Designing a small binder for a RimJ/RimL family acetyltransferase

The target is a bacterial N-acetyltransferase of the RimJ/RimL family, or possibly one domain of it. Its binding site is a largely hydrophobic surface where helices meet strands and loops.

The target sequence is: MGSTRFLNISIPNRNLEIGWTWLSPTVWRTRINTECKYLLLKHCFETLETIRVQLKTDSRNVRSQQAIERLGAVKEGVLRNHMVMPNGYLRDSVYYSVIDQEWVLVKDKLESMLQ

We start from a helical minibinder of 74 residues: SSESLNLLKELVKMYKKNNDPESKTVILQFIFIVDKIMEKRGEDSEDIQKALKLLIELAKKDPDKVEKVLEEMQ

Predicted starting complex, target first:
């Protein structure tokens, strides 16, 4: 198993980074994907007392960016030449975050999507 | 057991309940994330090992999907 470069966990800083890379557009709007995101974020903020969940995606992946923004995450910036992808492509990564004070609003959006 | 184990068990139930390969792929990605969170927090237990063993048994029925999910998450 290779490295887990899509996931970074800091216990002392109570933060989590998840790479939201290369998912098919058909997966992003499914109920299952929304439910899994809800369960994970709820656990992080309400049980683990996480204060920051940061999300990254390719700057060319507009659907992922729109999905992250629809969730209510805040865009923090673009890291230029952030990663070298397997095919040699130099990826710019757009970074977003949800912080603990914002979780109640993000939770409401996710619950609305799940009914 | 911990709340992380309860979350893992819920994701496994979702995995078993959904026969759609794309849904199984998504759920496995989140199972992997929760597993890594538990590992980082030192929450290894016999109950966790049993839950992961069950996941492995389920993955044997659809190994190509499991392998692809794990590779994509790397």
């Amino acid at each position: 198993m290779g490295s887990t470069r899509f996931l970074n966990i800091s216990i002392p800083n109570r933060n989590l980074e998840i790479g939201w890379t290369w998912l098919s557009p058909t997966v992003w709007r499914t109920r299952i994907n929304t439910e899994c995101k809800y369960l994970l974020l709820k656990h992080c903020f309400e049980t683990l007392e996480t204060i920051r969940v940061q999300l990254k995606t390719d700057s060319r992946n507009v659907r992922s960016q729109q999905a992250i923004e629809r969730l209510g995450a805040v865009k923090e910036g673009v890291l230029r030449n952030h990663m070298v992808m397997p095919n040699g492509y130099l990826r710019d990564s757009v970074y977003y975050s949800v912080i603990d004070q914002e979780w109640v609003l993000v939770k409401d959006k996710l619950e609305s999507m799940l009914q | 057991s911990s709340e992380s184990l309860n979350l893992l068990k819920e994701l496994v139930k979702m995995y078993k309940k959904n026969n759609d390969p794309e849904s199984k792929t998504v759920i496995l990605q989140f199972i992997f994330i929760v597993d890594k969170i538990m590992e980082k927090r030192g929450e290894d237990s016999e109950d966790i090992q049993k839950a992961l063993k069950l996941l492995i048994e389920l993955a044997k029925k659809d190994p190509d999907k499991v392998e692809k999910v794990l590779e994509e998450m790397q």

All structures and outcomes here are computed predictions, and real binding may differ.

The binder's first helix lies against target Leu39, His43 and Thr47. Its second runs from target Ile32, past Leu40, to Leu7, Ile9 and Ile11. Every substitution is made in the binder, always on the best design so far.

We begin with Pro21 to Ala and Lys36 to Glu, and predicted affinity falls. Position 21 has no lasting target contact with either side chain. Position 36 reverses its charge but stays against target Leu7, while binder Lys40 loses target Ile11, which may contribute to the decline.

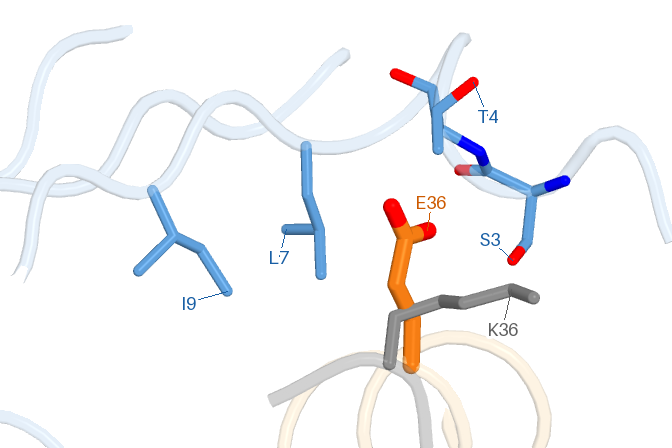
Lys36 to Glu, with the old side chain gray, the new one orange and target residues, including Leu7 and Ile9, blue. Throughout, dashed lines are the polar contacts of just the one model drawn; a bond that most other predictions lack is treated as absent in the text.

Next come Ile37 to Met, Arg41 to Met and Leu70 to Gly, which together score far below the start. Originally, Ile37 meets target Ile9 and Leu16, and Arg41 meets target Ile11 and Leu48; the variant cannot be placed reliably. Leu70 has no stable target contact, but glycine there could weaken the binder's fourth helix.

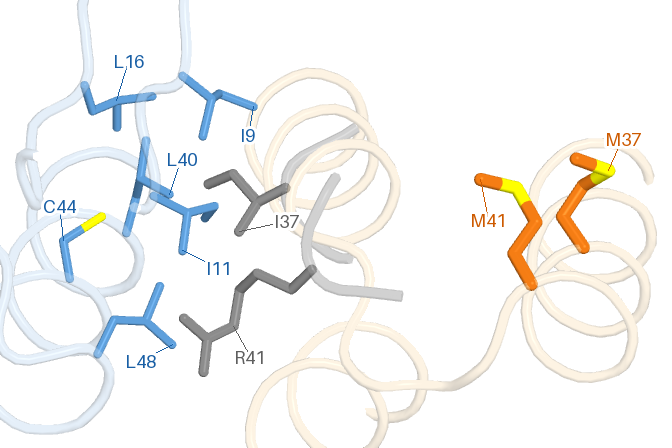
Ile37 to Met and Arg41 to Met, overlaid on the earlier pose near target Ile9, Ile11 and Leu48.

With Leu11 to Asn and Glu22 to His, the design is predicted to bind far worse, and its placement is uncertain. Leu11 only grazes target Cys36 and Leu39, as Glu22 does target Thr26 and Val27. Such light contacts explain little, though the leucine may support the binder's own core.

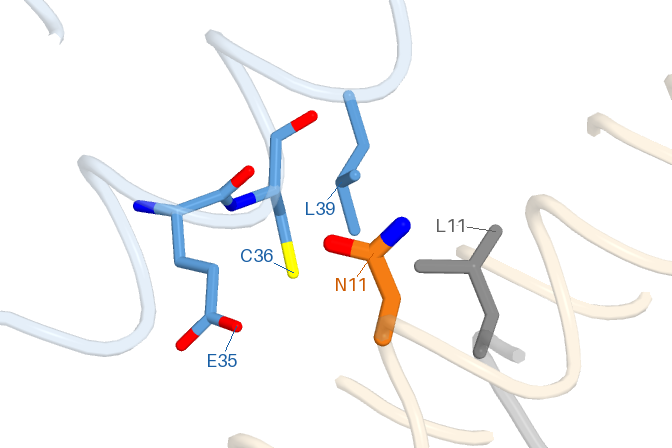
Leu11 to Asn, overlaid on the earlier pose beside target Cys36 and Leu39.

Leu7 to Phe with Phe30 to Met is predicted to be strongly deleterious. Binder Leu7 rests on target Leu39 and His43, and Phe30 covers target Cys36, Lys37 and Leu40. The new contacts are unclear, but adding a ring at one position and removing one at the other plausibly spoils the fit.

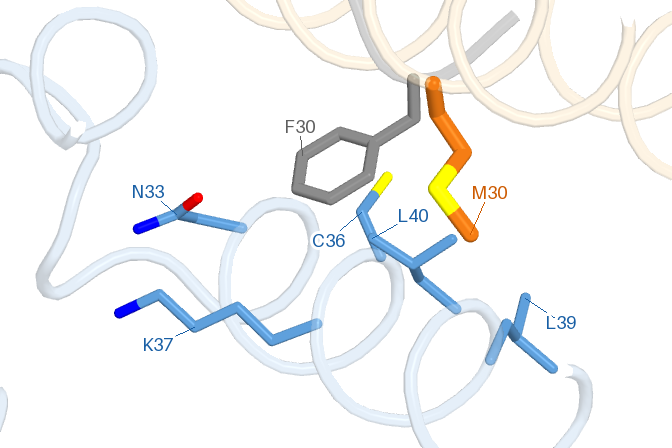
Phe30 to Met beside target Cys36, Lys37 and Leu40.

Combining Leu11 to Asp, Phe30 to Gln and Val34 to Phe makes predicted affinity fall steeply, leaving no dependable arrangement. Leu11 and Val34 lightly touch the target patch around Cys36 and Leu40 that Phe30 occupies. Charge, polarity or extra bulk could each disturb this hydrophobic cluster.

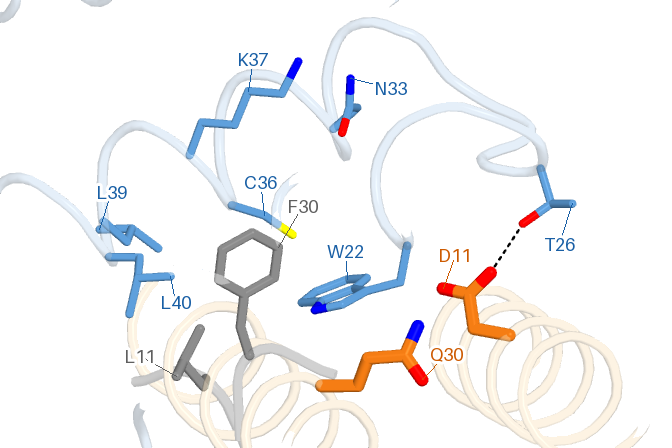
Phe30 to Gln and Leu11 to Asp near target Cys36, Leu39 and Leu40.

A design with Val26 to Ile, Lys36 to Ala and Arg41 to Met scores far below the start. Val26 sits on target Val27 and Asn33, where a larger side chain might crowd, and alanine probably cannot reach target Leu7 as Lys36 does. Without a trustworthy model of the complex, these remain guesses.

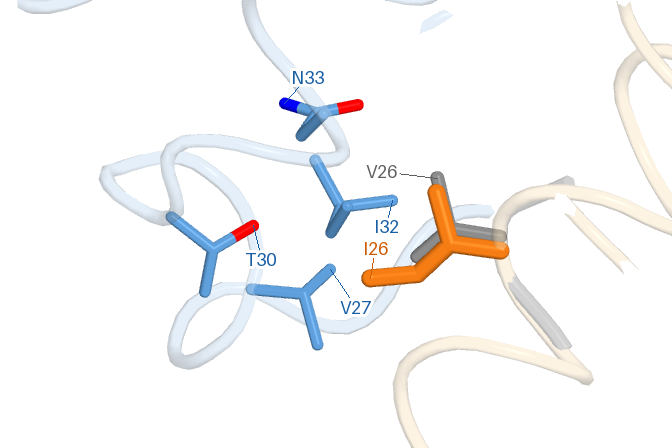
Val26 to Ile near target Val27, Ile32 and Asn33.

Now take Leu11 to Ala and Phe32 to Met. Predicted affinity falls sharply, and no clear binding mode emerges. The ring that lay against target Phe6 is gone, and alanine may leave a cavity in the binder.

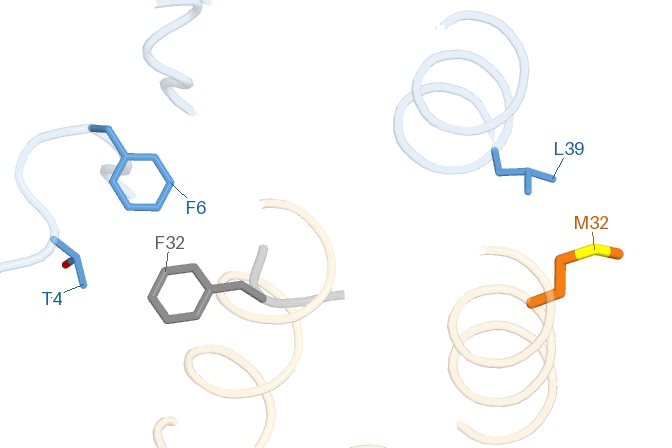
Phe32 to Met, overlaid on the earlier pose beside target Phe6.

Leu11 to Ser with Gln74 to Tyr is predicted to bind much worse, with the interface unresolved. Gln74 only brushes target Arg5 and Phe6. Every replacement of binder Leu11 has accompanied a large loss, suggesting a structural role, although none is tested alone.

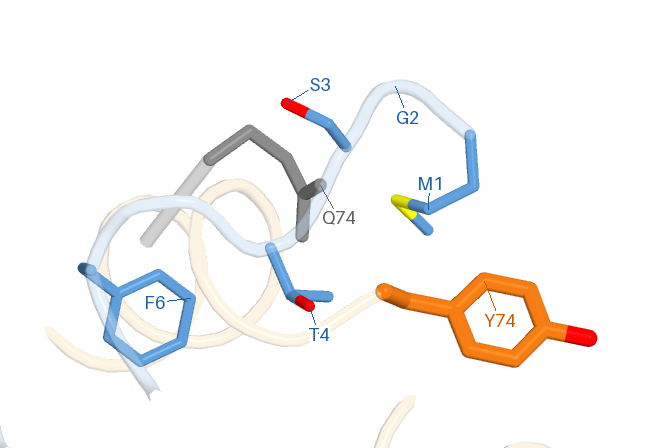
Gln74 to Tyr, overlaid on the earlier pose near target Thr4 and Phe6.

For Glu10 to Ala and Ile33 to Phe, the prediction is strongly deleterious. Glu10 hardly reaches target Leu39, whereas Ile33 nestles against target Leu7 and Leu40. A rigid ring may be too large there, though the new geometry is uncertain.

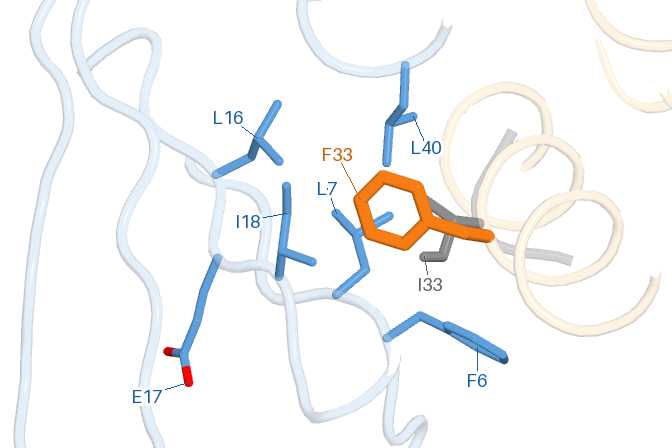
Ile33 to Phe among target Phe6, Leu7 and Leu40.

Changing Ser4 to Tyr and Gln29 to Tyr makes predicted affinity fall a long way. Ser4 hydrogen bonds to target His43, and Gln29 skims target Leu23. The variant has no settled position, perhaps because bulky rings obstruct close approach.

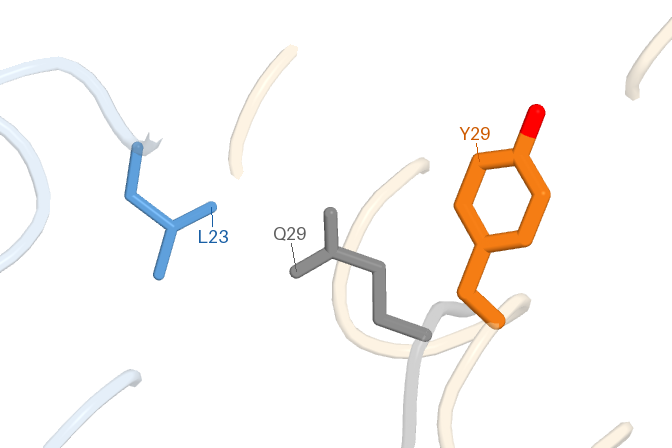
Gln29 to Tyr, overlaid on the earlier pose beside target Leu23.

Leu7 to Gln, Ser23 to Ala and Phe32 to Tyr together score far below the start. The original residues meet target Leu39 and His43, Ile32, and Phe6, respectively. New contacts cannot be assigned, but a polar amide seems a poor partner for target Leu39.

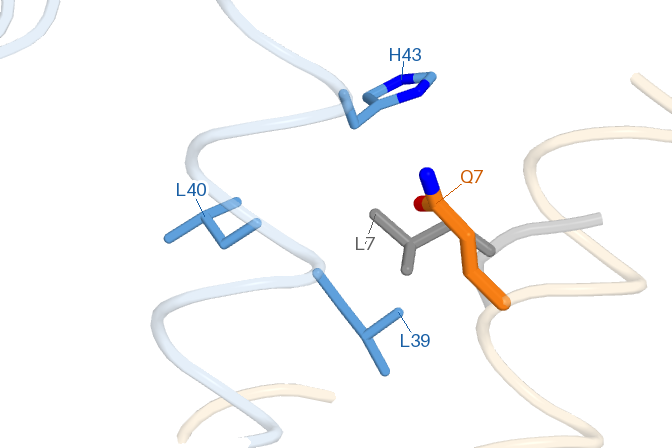
Leu7 to Gln, overlaid on the earlier pose near target Leu39, Leu40 and His43.

With Ile27 to Thr, Lys36 to Tyr and Lys40 to Leu, predicted binding is far worse and the orientation doubtful. Threonine offers less hydrophobic surface where Ile27 meets target Ile32. The lysines lie along target Leu7, Ile9 and Ile11, where their less flexible replacements may fit poorly.

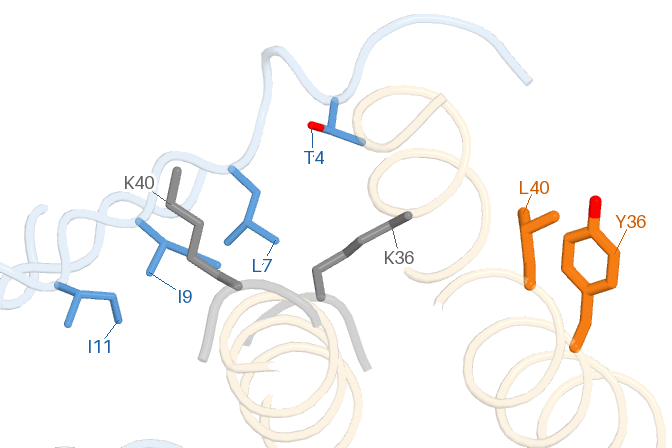
Lys36 to Tyr and Lys40 to Leu, overlaid on the earlier pose along target Leu7, Ile9 and Ile11.

Ser4 to Asn, Ser23 to Gly and Leu70 to Gly are jointly predicted to be highly deleterious. The serines originally contact target His43 and Ile32, and the variant yields no reliable complex. Both glycines fall within helices, so a loosened fold is a reasonable suspicion.

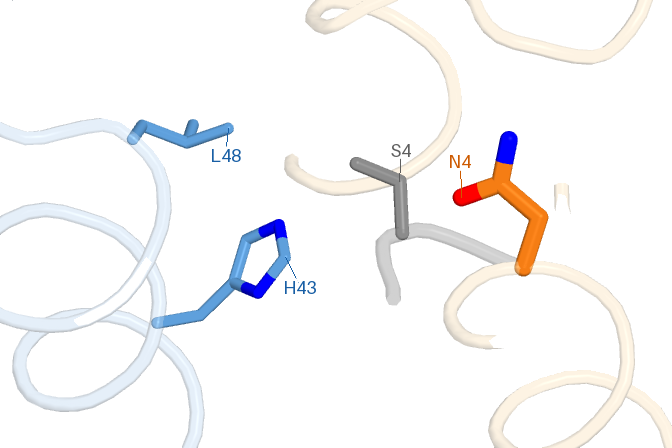
Ser4 to Asn, overlaid on the earlier pose near target His43 and Leu48.

With Glu3 to Pro and Ile37 to Met, predicted affinity rises. Position 3 shifts from target Thr47 to Leu48, while position 37 keeps target Ile9 and trades Leu16 for Leu48. Binder Leu7 gains target Leu40 and binder Val26 gains target Ile32, although binder Lys40 loses target Ile11. Proline is often tolerated at the start of a helix, and flexible methionine can adapt to a hydrophobic hollow, so either could help. Both are carried forward in the best design so far.

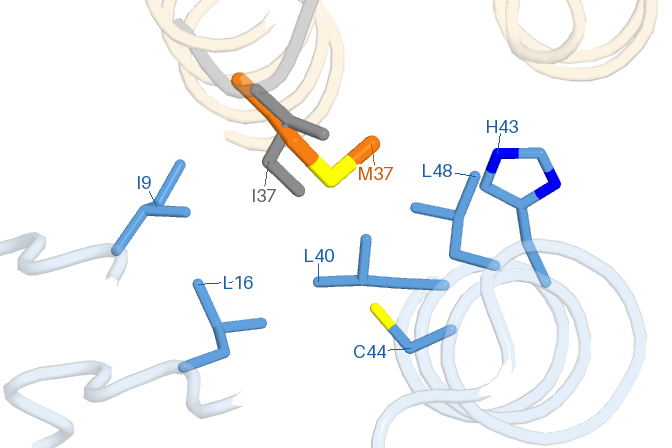
Ile37 to Met among target Ile9, Leu16 and Leu48.

On that background, Ser4 to Asn with Lys36 to Glu scores below the best design so far. Asparagine keeps the hydrogen bond to target His43, and glutamate settles against target Leu7, which the lysine now only grazes. Binder Arg41 loses target Leu48, but otherwise the contacts do not explain the decline.

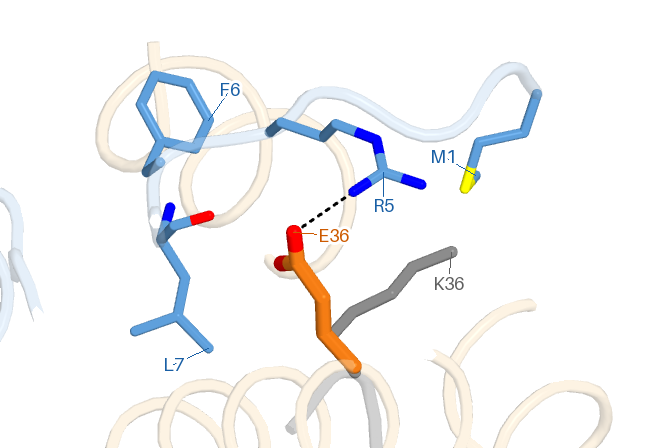
Lys36 to Glu near target Phe6 and Leu7.

The combination of Lys36 to Glu, Lys40 to Gln and Arg41 to Met is predicted to bind better, and becomes the best design so far. Glu36 lies against target Phe6 and Leu7. Gln40 retains the contact with target Ile9 and adds hydrogen bonds to the backbone of target Leu7 and Ile9. Met41 keeps target Ile11 and exchanges Leu48 for Ile9, while binder Gln29 gains target Leu23.

An amide can both donate and accept hydrogen bonds, which suits the exposed edge of a strand. That is an attractive explanation, but no substitution is isolated here. Since Met37 and Met41 now sit together in an improved design, their earlier loss may have come from the accompanying Leu70 to Gly.

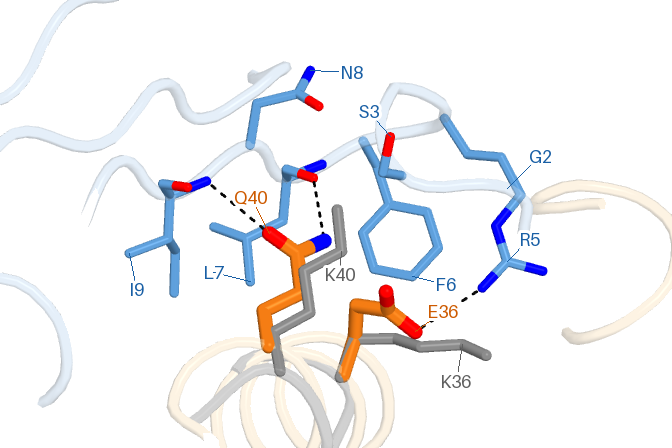
Lys40 to Gln and Lys36 to Glu along target Phe6, Leu7 and Ile9.

Ser4 to Gln, Phe32 to Met and Glu36 to Gln are together predicted to be about neutral, and are not kept. Gln4 preserves the hydrogen bond to target His43 and also leans on it, position 32 stays marginal to target Phe6, and Gln36 holds target Phe6 and Leu7. Binder Met41 gains target Leu48 while binder Gln29 loses target Trp22 and Leu23, changes that may offset each other.

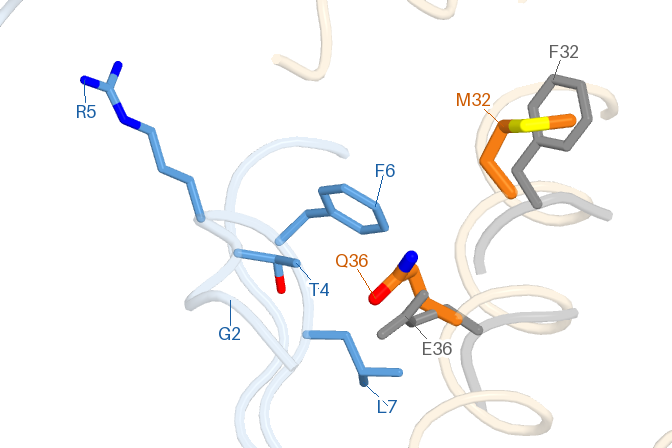
Glu36 to Gln and Phe32 to Met near target Phe6 and Leu7.

With Pro3 to Glu, Glu10 to Arg and Ile27 to Ala, predicted affinity falls steeply. The replaced residues rest on target Thr47, Leu39 and Ile32, respectively, and the variant's placement is unreliable. Losing hydrophobic cover over target Ile32 is one plausible cause, consistent with the earlier threonine design.

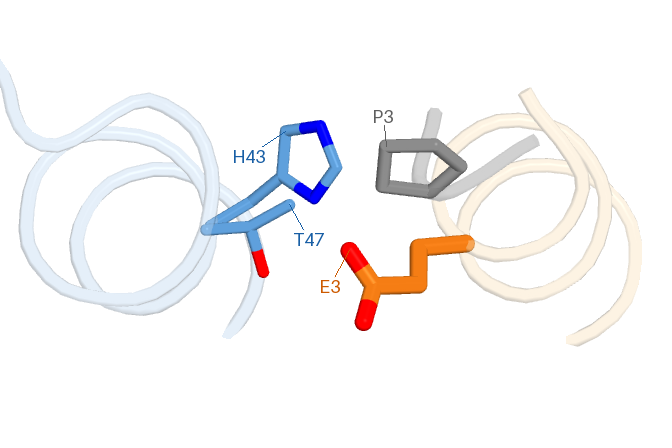
Pro3 to Glu near target His43 and Thr47.

The best design overall therefore carries Glu3 to Pro, Lys36 to Glu, Ile37 to Met, Lys40 to Gln and Arg41 to Met. It is predicted to bind far better than the start, with a confidently modelled interface.

Its sequence is: SSPSLNLLKELVKMYKKNNDPESKTVILQFIFIVDEMMEQMGEDSEDIQKALKLLIELAKKDPDKVEKVLEEMQ

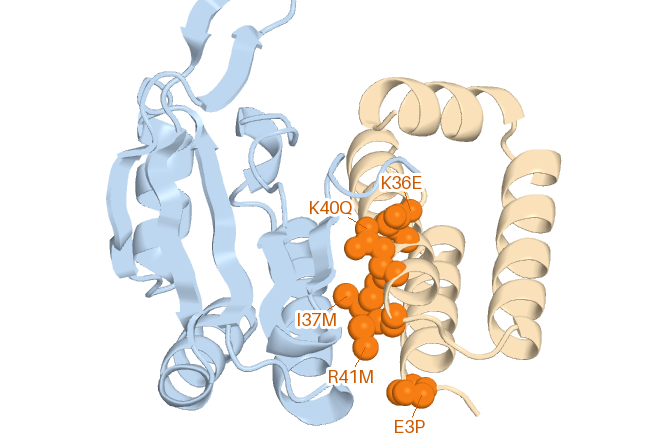
The final complex, with the target pale blue, the binder pale orange and the side chains changed from the start as orange spheres.

So what does this target want? The predictions favor a closely fitted hydrophobic center, with binder Leu7, Phe30 and Ile33 around target Leu40, and binder Val26 and Ile27 over target Ile32. Toward target Ile9, they favor methionines at binder positions 37 and 41, and a glutamine at 40 that bonds to the target backbone. In the binder's first helix, they favor proline at 3 and a hydrogen-bonding partner for target His43 at 4, such as serine or glutamine. Binder position 36 appears not to need a charge.

The predictions disfavor aromatic rings at binder positions 7 and 33, losing the ring at 30, small or polar replacements for binder Leu11 and Ile27, and glycine within helices. Because the substitutions always come in groups, each of these preferences remains an inference.